The target is an HPr family phosphocarrier protein from Eubacteriales.

Target sequence (residues written without a prefix): MIKTQVDLRNHNIIGRERAALIASTASRFQSTLTLERDGIVLNLKSMIGLLSQTIPKDGQIWVVADGVDEKDATEAVMKVLQL

Starting antibody Fv (heavy chain H: and light chain L:, each numbered sequentially): VH: EVQLVESGGGLIQPGGSLRLSCVVSGFTISSYIMSWIRQAPGKGLEWVSVIHIDGYTEYADSVKGRFTISRDSSQNTLYLQMNSLRAEDTAVYYCARKAGSRLAWGQGTLVTVSS VL: DIQMTQSPSPLSASVGDRVTITCQASQDILIYLNWYQQKPGKAPKLLIHDADKLEAGVPSRFSGSGSGTDFTFTISSLQPEDIATYYCQQDLWVRVTFGGGTKVEIK

A model of the two together, with the target as the first chain:
């Protein structure tokens, strides 16, 4: 399991195209991939989940990857989250 | 052992409807992003539609409002409902599974829309 | 949508020639570019994924390179069985897009 802090304060809204990029990137990997804040867990492979969430302007946000490809999954998802 | 088999193509008049099926084996359909891709005779490849793992759907502008992608996990089958067909929809339709960086393809089924 | 510009099309070469096909993406697609071979009446066959990774069972005369927006596919020594149409495909965005194809013919 890898847990990596991410700063999303410059990304106020996850629109359809950005959600599709994140979800399709996450879906490349067998690892579970979540975005976590204060006990709230968002599945990074879920379009519906990504479109329904407001990215917080403050607080600590974590990408959590767990599986056989967790290192590659973390690297790929961190790149597209910062786009 | 991964197989994708398309069916349901045929000859139809403009304005008609067809339902394409893609029966898959060797994997669980709901675990992967699934797509329809088409190729008009003598032309290149064009993305048509996708269904995400959670069931969210997307469509090319040329088919939006006329085509519906769906799946049935109990039958391990992907569908494309095509309504209000036009001559420009004439193509071989391929079912594709996105796995990592790869697309796995079916053999295709021909749809011909002609008066 | 990401536009994929593929050249040349068509291409004629002799058996044994080095064949080079280029593909340019309208936006940065990192390394997520695939190359397919398609013969008449058949589905596209994946040859190379992630710009430079050869699929199992694909002859070593096929290779790929590039990243970002500019990608190259090479057949080091063209064989008669390599007559086909070759497509590039971006795979970063879920709305996958394809190059226009390069039909490779023997002179």
């Amino acid at each position: 399991m890898i847990k990596t802090q991410v700063d999303l304060r410059n990304h106020n809204i996850i629109g359809r195209e950005r959600a599709a990029l994140i979800a399709s990137t996450a879906s490349r990997f067998q690892s579970t991939l979540t975005l976590e804040r204060d006990g709230i867990v968002l599945n990074l492979k879920s379009m519906i989940g990504l479109l329904s969430q407001t990215i917080p302007k403050d607080g600590q946000i974590w990408v959590v990857a767990d599986g056989v490809d967790e290192k590659d999954a973390t690297e790929a998802v961190m790149k597209v989250l910062q786009l | 052992e991964v197989q994708l088999v398309e069916s349901g193509g045929g000859l139809i008049q403009p304005g008609g409807s067809l339902r394409l099926s893609c029966v898959v084996s060797g994997f669980t359909i709901s675990s992967y992003i699934m797509s329809w891709i088409r190729q008009a005779p003598g032309k290149g490849l064009e993305w048509v539609s996708v269904i995400h793992i959670d069931g969210y759907t997307e469509y090319a502008d040329s088919v939006k409002g006329r085509f519906t992608i769906s799946r049935d996990s109990s039958q391990n089958t992907l569908y494309l409902q095509m309504n209000s067909l036009r001559a420009e929809d004439t193509a071989v339709y391929y079912c594709a599974r996105k796995a990592g960086s790869r697309l796995a393809w079916g053999q295709g089924t021909l749809v011909t829309v002609s008066s | 949508d990401i536009q994929m510009t593929q050249s040349p099309s068509p291409l004629s070469a002799s058996v044994g020639d080095r064949v080079t096909i280029t593909c340019q993406a309208s936006q940065d697609i990192l390394i997520y570019l695939n190359w397919y071979q398609q013969k008449p009446g058949k589905a596209p066959k994946l040859l190379i994924h992630d710009a430079d990774k050869l699929e199992a069972g694909v002859p070593s005369r096929f290779s790929g390179s590039g990243s970002g927006t500019d990608f190259t596919f090479t057949i080091s020594s063209l064989q008669p069985e390599d007559i086909a149409t070759y497509y590039c495909q971006q795979d970063l965005w879920v709305r996958v897009t394809f190059g226009g194809g390069t039909k490779v013919e023997i002179k």

All structures and outcomes here are computed predictions, not laboratory measurements.

Problem: Round 1 applies H:Y56->K/H:K98->W to CDR-H2 and CDR-H3 of the starting design, our first reference. What happens?

Solution: Computed binding goes down sharply, and no reliable pose emerges. In the reference, H:Y56 rests on the hydrophobic M47, I48 and L51, while H:K98 sits near the like-charged R28. Lysine may suit that greasy patch poorly, or tryptophan may be too bulky, but the effects cannot be separated.

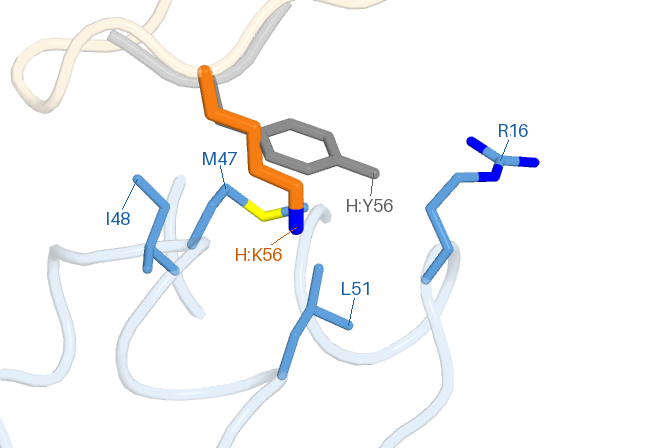
H:Y56->K overlaid on the reference pose near R16, M47, I48 and L51, with the old side chain gray, the new one orange and target residues blue. The close-ups each come from a single predicted structure, whose polar contacts are dashed; only those that persist from model to model count as bonds in the text.

Problem: What does L:V94->E in CDR-L3 do in round 2?

Solution: It is predicted to be strongly deleterious, leaving the placement of the antibody uncertain. L:V94 lies against S24 on a target helix. In this design, a carboxylate may be hard to accommodate there.

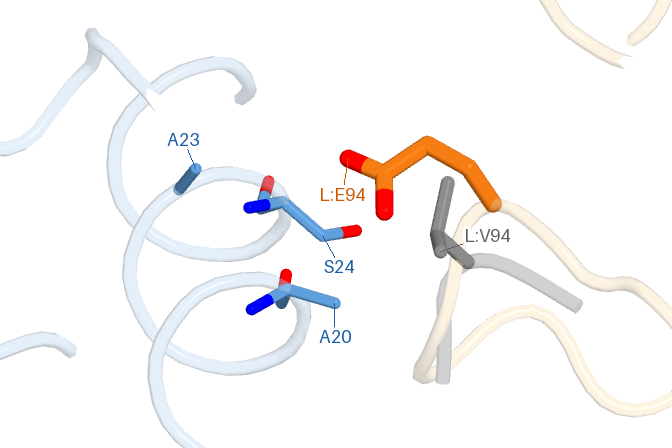
L:V94->E beside A20, A23 and S24.

Problem: Round 3 tries H:H52->F in CDR-H2. How does one ring compare with another?

Solution: Computed binding goes up, and this becomes the reference. Phenylalanine keeps histidine's contacts with A20 and M47 and adds A23, while neighbouring H:I53 now meets S27. A larger, nonpolar ring probably fits better over the two small alanines and the methionine.

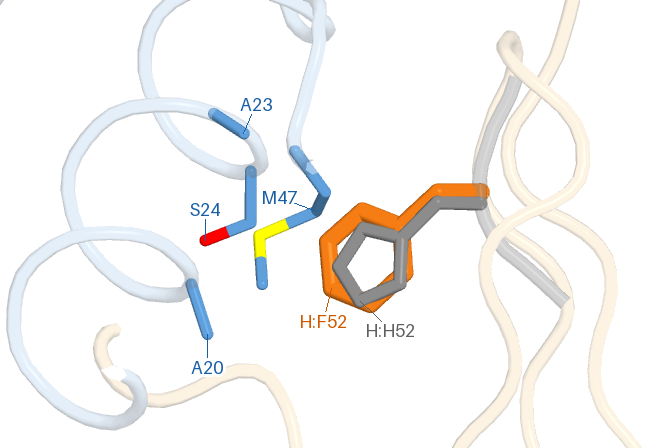
H:H52->F among A20, A23, S24 and M47.

Problem: How does L:Y32->F/L:L92->N, in CDR-L1 and CDR-L3, fare in round 4?

Solution: The pair is predicted to be highly deleterious, with no dependable pose. In the reference, L:Y32 leans on R28 and L:L92 on L21. Losing the tyrosine hydroxyl could matter, as could placing a polar amide against leucine.

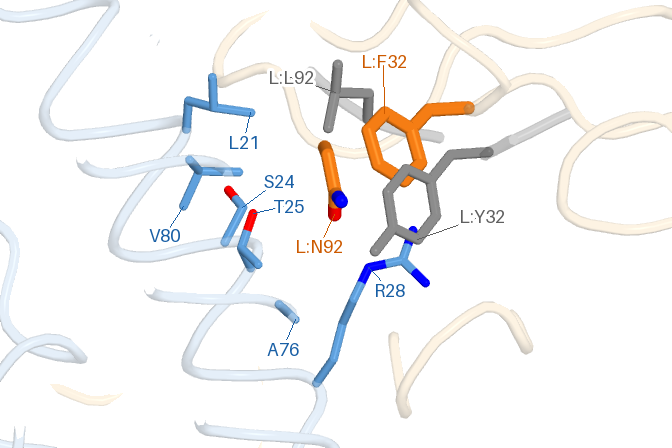
L:Y32->F/L:L92->N with L21, S24, T25 and R28.

Problem: Round 5 introduces a positive charge with H:F52->R. What follows?

Solution: Computed binding falls steeply, and the complex is no longer modelled with confidence. The phenylalanine covers A20, A23 and M47, none of which offers a charged partner, so arginine would probably be buried without compensation.

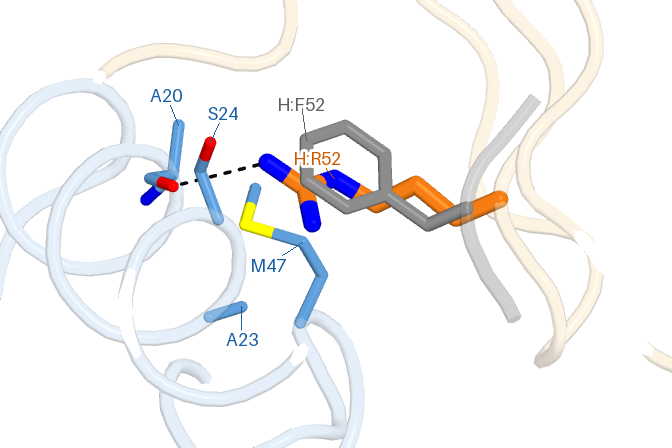
H:F52->R near A20, A23, S24 and M47.

Problem: What comes of H:D54->Y, in CDR-H2, in round 6?

Solution: The edit is predicted to be severely deleterious, and the pose becomes unreliable. H:D54 nestles against S46, M47 and I48, hydrogen bonding to the serine and to the backbone of the other two. This is where a loop enters a helix, and such sites often expose amide groups that suit a small carboxylate. Tyrosine is unlikely to reproduce that arrangement.

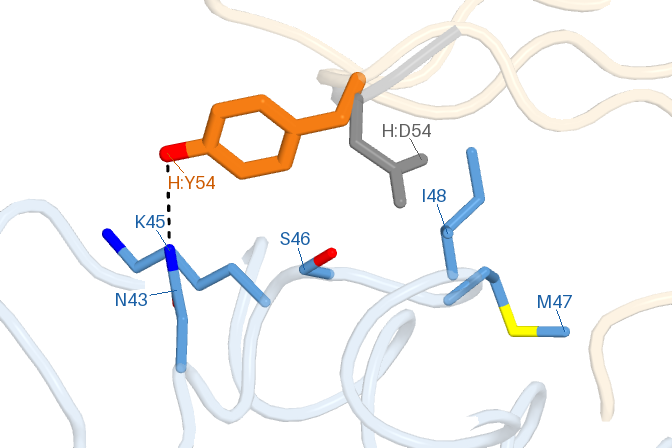
H:D54->Y beside K45, S46, M47 and I48.

Problem: Round 7 combines H:F52->E/H:E58->G in CDR-H2. What is the result?

Solution: Computed binding drops a long way, with no convincing pose. H:E58 only grazes R16, A20 and M47 in this reference, whereas H:F52 sits firmly on its nonpolar patch. A charge at H:52 is the likelier problem, as in round 5, though glycine may contribute.

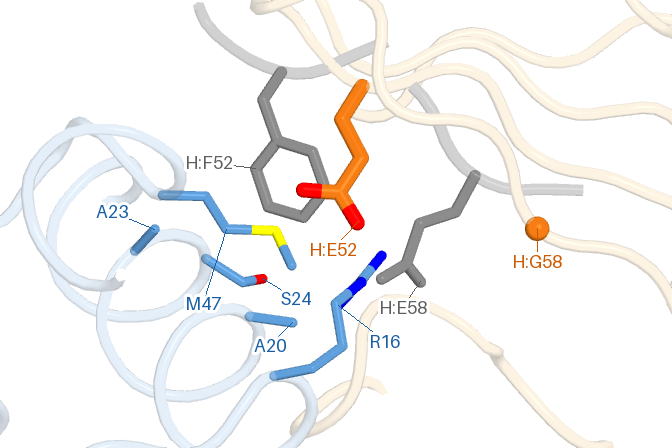
H:F52->E/H:E58->G with R16, A20, A23, S24 and M47.

Problem: Round 8 makes CDR-H2 more polar through H:I53->N. How does it fare?

Solution: It is predicted to be deleterious. Asparagine only brushes S27, where isoleucine makes solid contact. H:I33 also loses S27, and H:D54 loses its packing against S46 and M47, although L:V94 picks up A20. The branched hydrophobic side chain seems to help seat its neighbours.

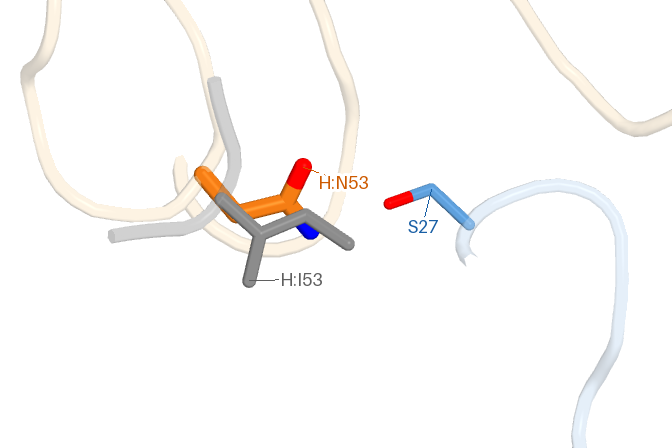
H:I53->N next to S27.

Problem: What does a larger side chain do in round 9, with L:V94->F?

Solution: The change is predicted to be neutral, so the reference stays. Phenylalanine rests on A20 in place of valine's S24, and a hydrogen bond from the H:G100 backbone to R28 disappears. There appears to be room for a ring, but no net benefit.

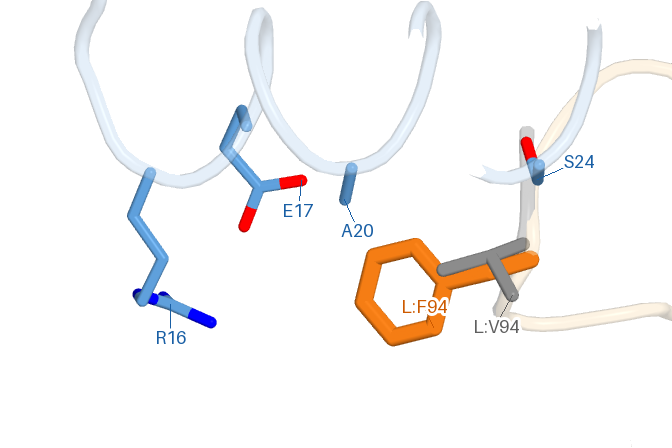
L:V94->F near R16, E17, A20 and S24.

Problem: Round 10 removes two charges with H:K98->Q/L:E55->Q, in CDR-H3 and CDR-L2. What is the effect?

Solution: The pair is predicted to be strongly beneficial, and both edits enter the reference. Neither glutamine makes lasting contact with the target, nor does the original L:E55. However, the positive H:K98 no longer sits beside R28, which gains packing from H:A99 and a salt bridge with L:D50 while losing its hydrogen bond to the H:G100 backbone. Relief of charge repulsion is a plausible explanation, though neither edit is tested alone.

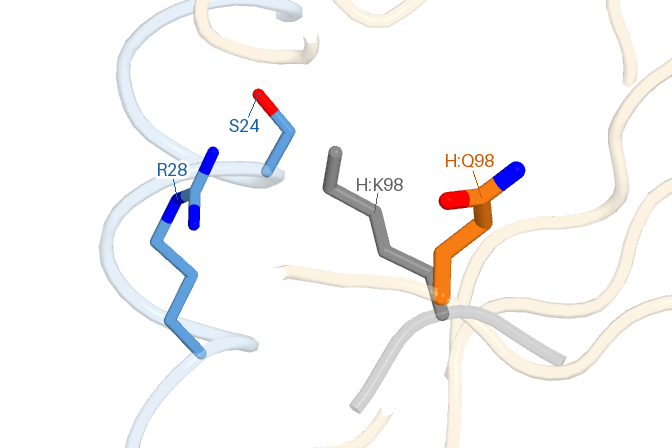
H:K98->Q near S24 and R28.

Problem: How does H:E58->D/L:V94->E perform in round 11?

Solution: Computed binding goes down. H:E58 forms a salt bridge with R16 in the current reference, and aspartate keeps it. L:E94 trades S24 for A20 and also pairs with R16, while the L:L92 backbone gains a hydrogen bond to S24. These contacts look favourable and do not explain the decline.

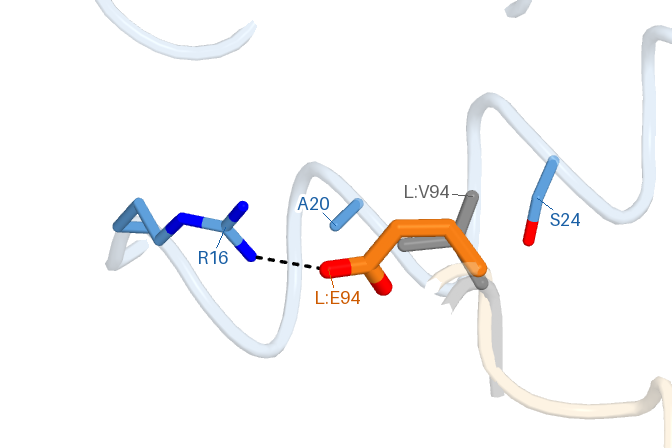
L:V94->E with R16, A20 and S24.

Problem: Round 12 places an acid near R28 through L:Y32->E. What happens?

Solution: This is predicted to be very deleterious, and no trustworthy pose remains. R28 already pairs with L:D50 and L:D91. Another carboxylate may crowd those acids while removing the broad ring against which the arginine lies.

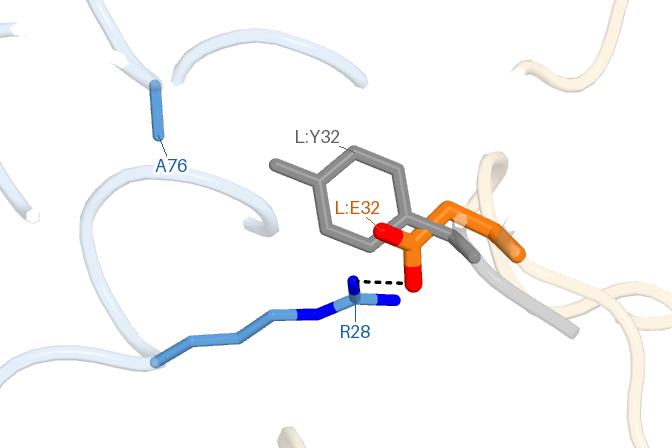
L:Y32->E beside R28 and A76.

Problem: What is the outcome of H:Q98->R/L:V94->E in round 13?

Solution: Computed binding declines. L:E94 contacts A20 rather than S24, and H:R98 puts a positive charge back beside R28. R28 loses the H:A99 packing and L:D50 salt bridge gained in round 10, which fits the repulsion explanation.

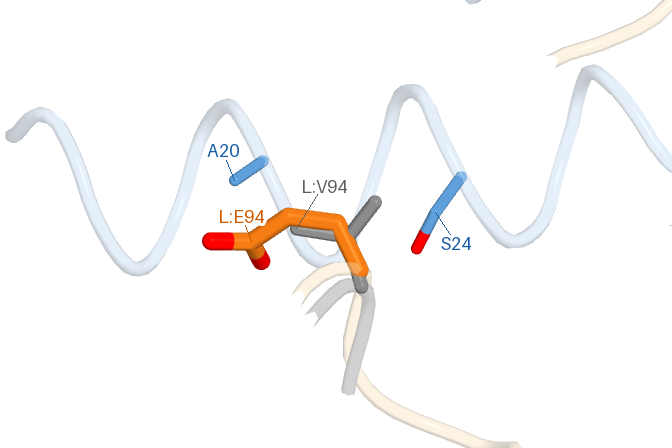
L:V94->E near A20 and S24.

Problem: Round 14 makes two conservative swaps, H:D54->E/H:E58->Q. How do they compare with the reference?

Solution: Together they are predicted to be deleterious. H:E54 still touches S46 but loses the aspartate's hydrogen bonds and its contact with M47 and I48, suggesting that length matters as well as charge. Uncharged H:Q58 gives up the R16 salt bridge and only skims R16 and A20. Either loss could be responsible.

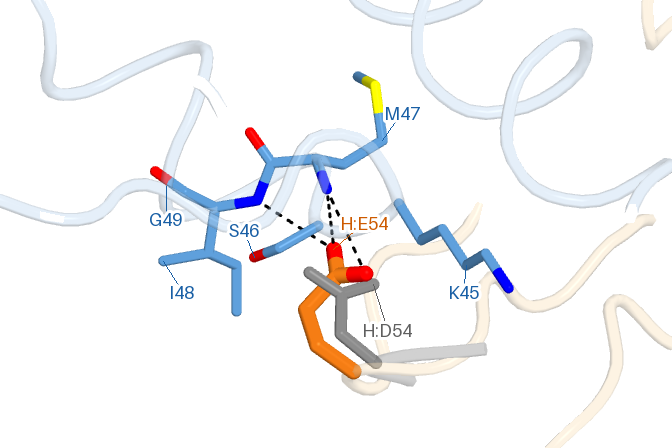
H:D54->E alongside K45, S46, M47, I48 and G49.

Problem: In round 15, what does H:F52->N/H:R102->T do to CDR-H2 and CDR-H3?

Solution: Computed binding plunges, and the pose is left in doubt. In the reference, H:F52 spans A20, A23, S24 and M47, while H:R102 lies against R28 and hydrogen bonds to the S27 backbone. Both replacements are shorter and probably cannot maintain these contacts.

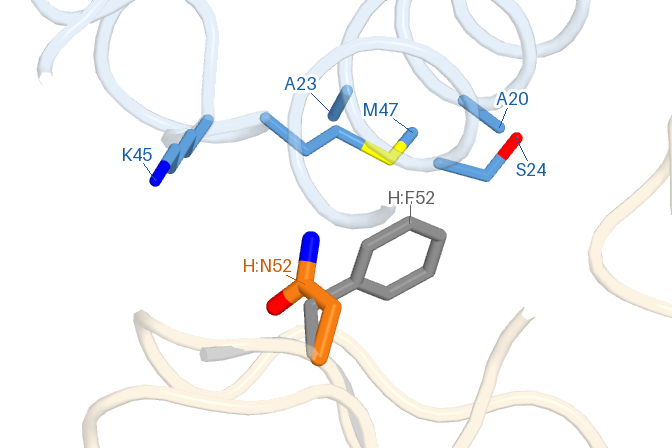
H:F52->N among A20, A23, S24 and M47.

Problem: Round 16 tests H:D54->R/H:Y56->F. What is expected?

Solution: The combination is predicted to be heavily deleterious, with no credible pose. Phenylalanine could in principle cover M47 and L51 as H:Y56 does. Arginine is the stronger suspect, since it cannot accept hydrogen bonds as aspartate does at S46, M47 and I48, but its effect is not isolated.

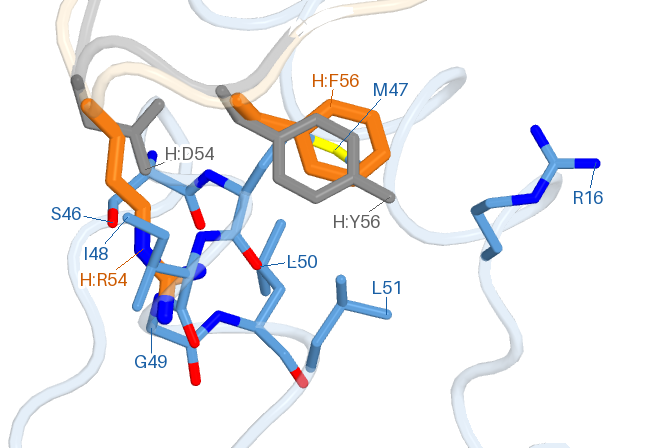
H:D54->R/H:Y56->F overlaid on the reference pose near S46, M47, I48 and L51.

Problem: Round 17 applies L:V94->E alone to the current reference. What does it do here?

Solution: It is predicted to be neutral and is not kept. Glutamate replaces valine's packing on S24 with glancing contacts to R16, A20 and S24, and the L:L92 backbone gains a hydrogen bond to S24. The contrast with round 2 suggests that tolerance depends on the rest of the interface. It also points to H:E58->D and H:Q98->R, alone or in combination with this edit, as the source of the declines in rounds 11 and 13.

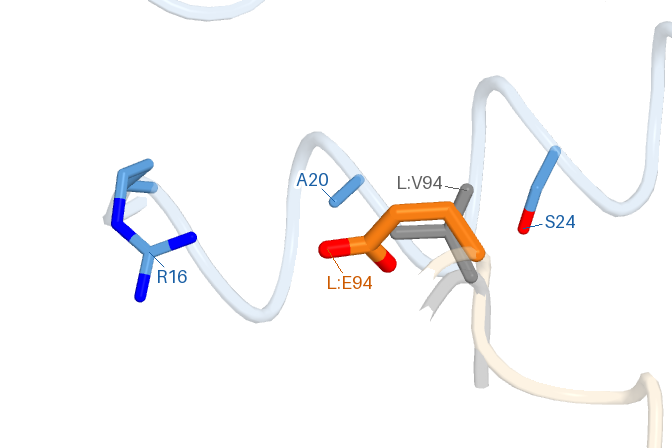
L:V94->E with R16, A20 and S24.

Problem: Round 18 exchanges an aromatic side chain for an aliphatic one with L:Y32->L. How does it fare?

Solution: Computed binding goes down. Leucine still rests against R28, and H:R102 gains a hydrogen bond to the R28 backbone, so no lost contact accounts for the result. A flat tyrosine ring may simply be a better partner for the arginine.

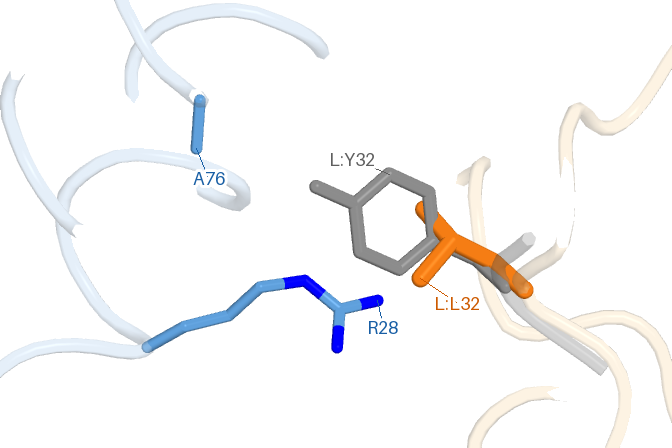
L:Y32->L beside R28 and A76.

The best design comes from round 10 and carries H:H52->F/H:K98->Q/L:E55->Q. It has a confidently modelled interface and is predicted to bind far better than the start.

Final sequence: VH: EVQLVESGGGLIQPGGSLRLSCVVSGFTISSYIMSWIRQAPGKGLEWVSVIFIDGYTEYADSVKGRFTISRDSSQNTLYLQMNSLRAEDTAVYYCARQAGSRLAWGQGTLVTVSS VL: DIQMTQSPSPLSASVGDRVTITCQASQDILIYLNWYQQKPGKAPKLLIHDADKLQAGVPSRFSGSGSGTDFTFTISSLQPEDIATYYCQQDLWVRVTFGGGTKVEIK

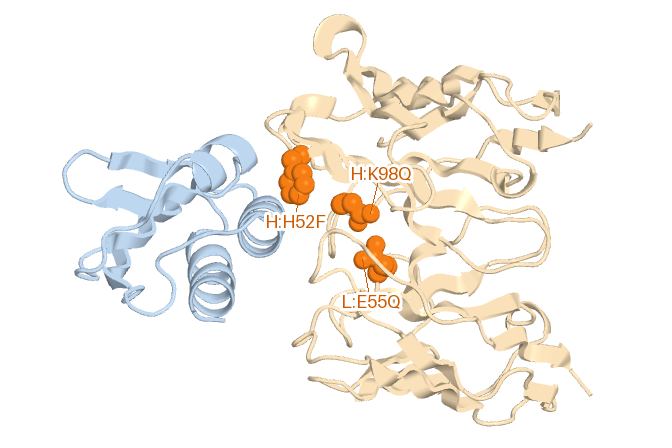
The final complex, with the target pale blue, the binder pale orange and side chains that differ from the start as orange spheres.

Against this target, the predictions favour nonpolar cover for the helical surface: phenylalanine at H:52 over A20, A23, S24 and M47, and isoleucine at H:53 against S27. The best design also keeps H:I33 on S24 and S27, H:Y56 on M47 and L51, and L:L92 and L:W93 on L21, though none of these is varied alone.

At the polar sites, the predictions favour a short aspartate at H:54 for S46 and the M47 and I48 backbone, with glutamate retained at H:58 opposite R16. R28 appears best served by the acids L:D50 and L:D91, the ring of L:Y32 and packing from H:A99 and H:R102, with an uncharged glutamine at H:98. L:94 can tolerate other side chains, depending on context, but none tried improves on valine.

The predictions argue against a full charge at H:52, asparagine at H:53, longer side chains at H:54, replacing the ring at L:32, and a positive charge at H:98. An extra salt bridge or hydrogen bond does not by itself guarantee better computed binding.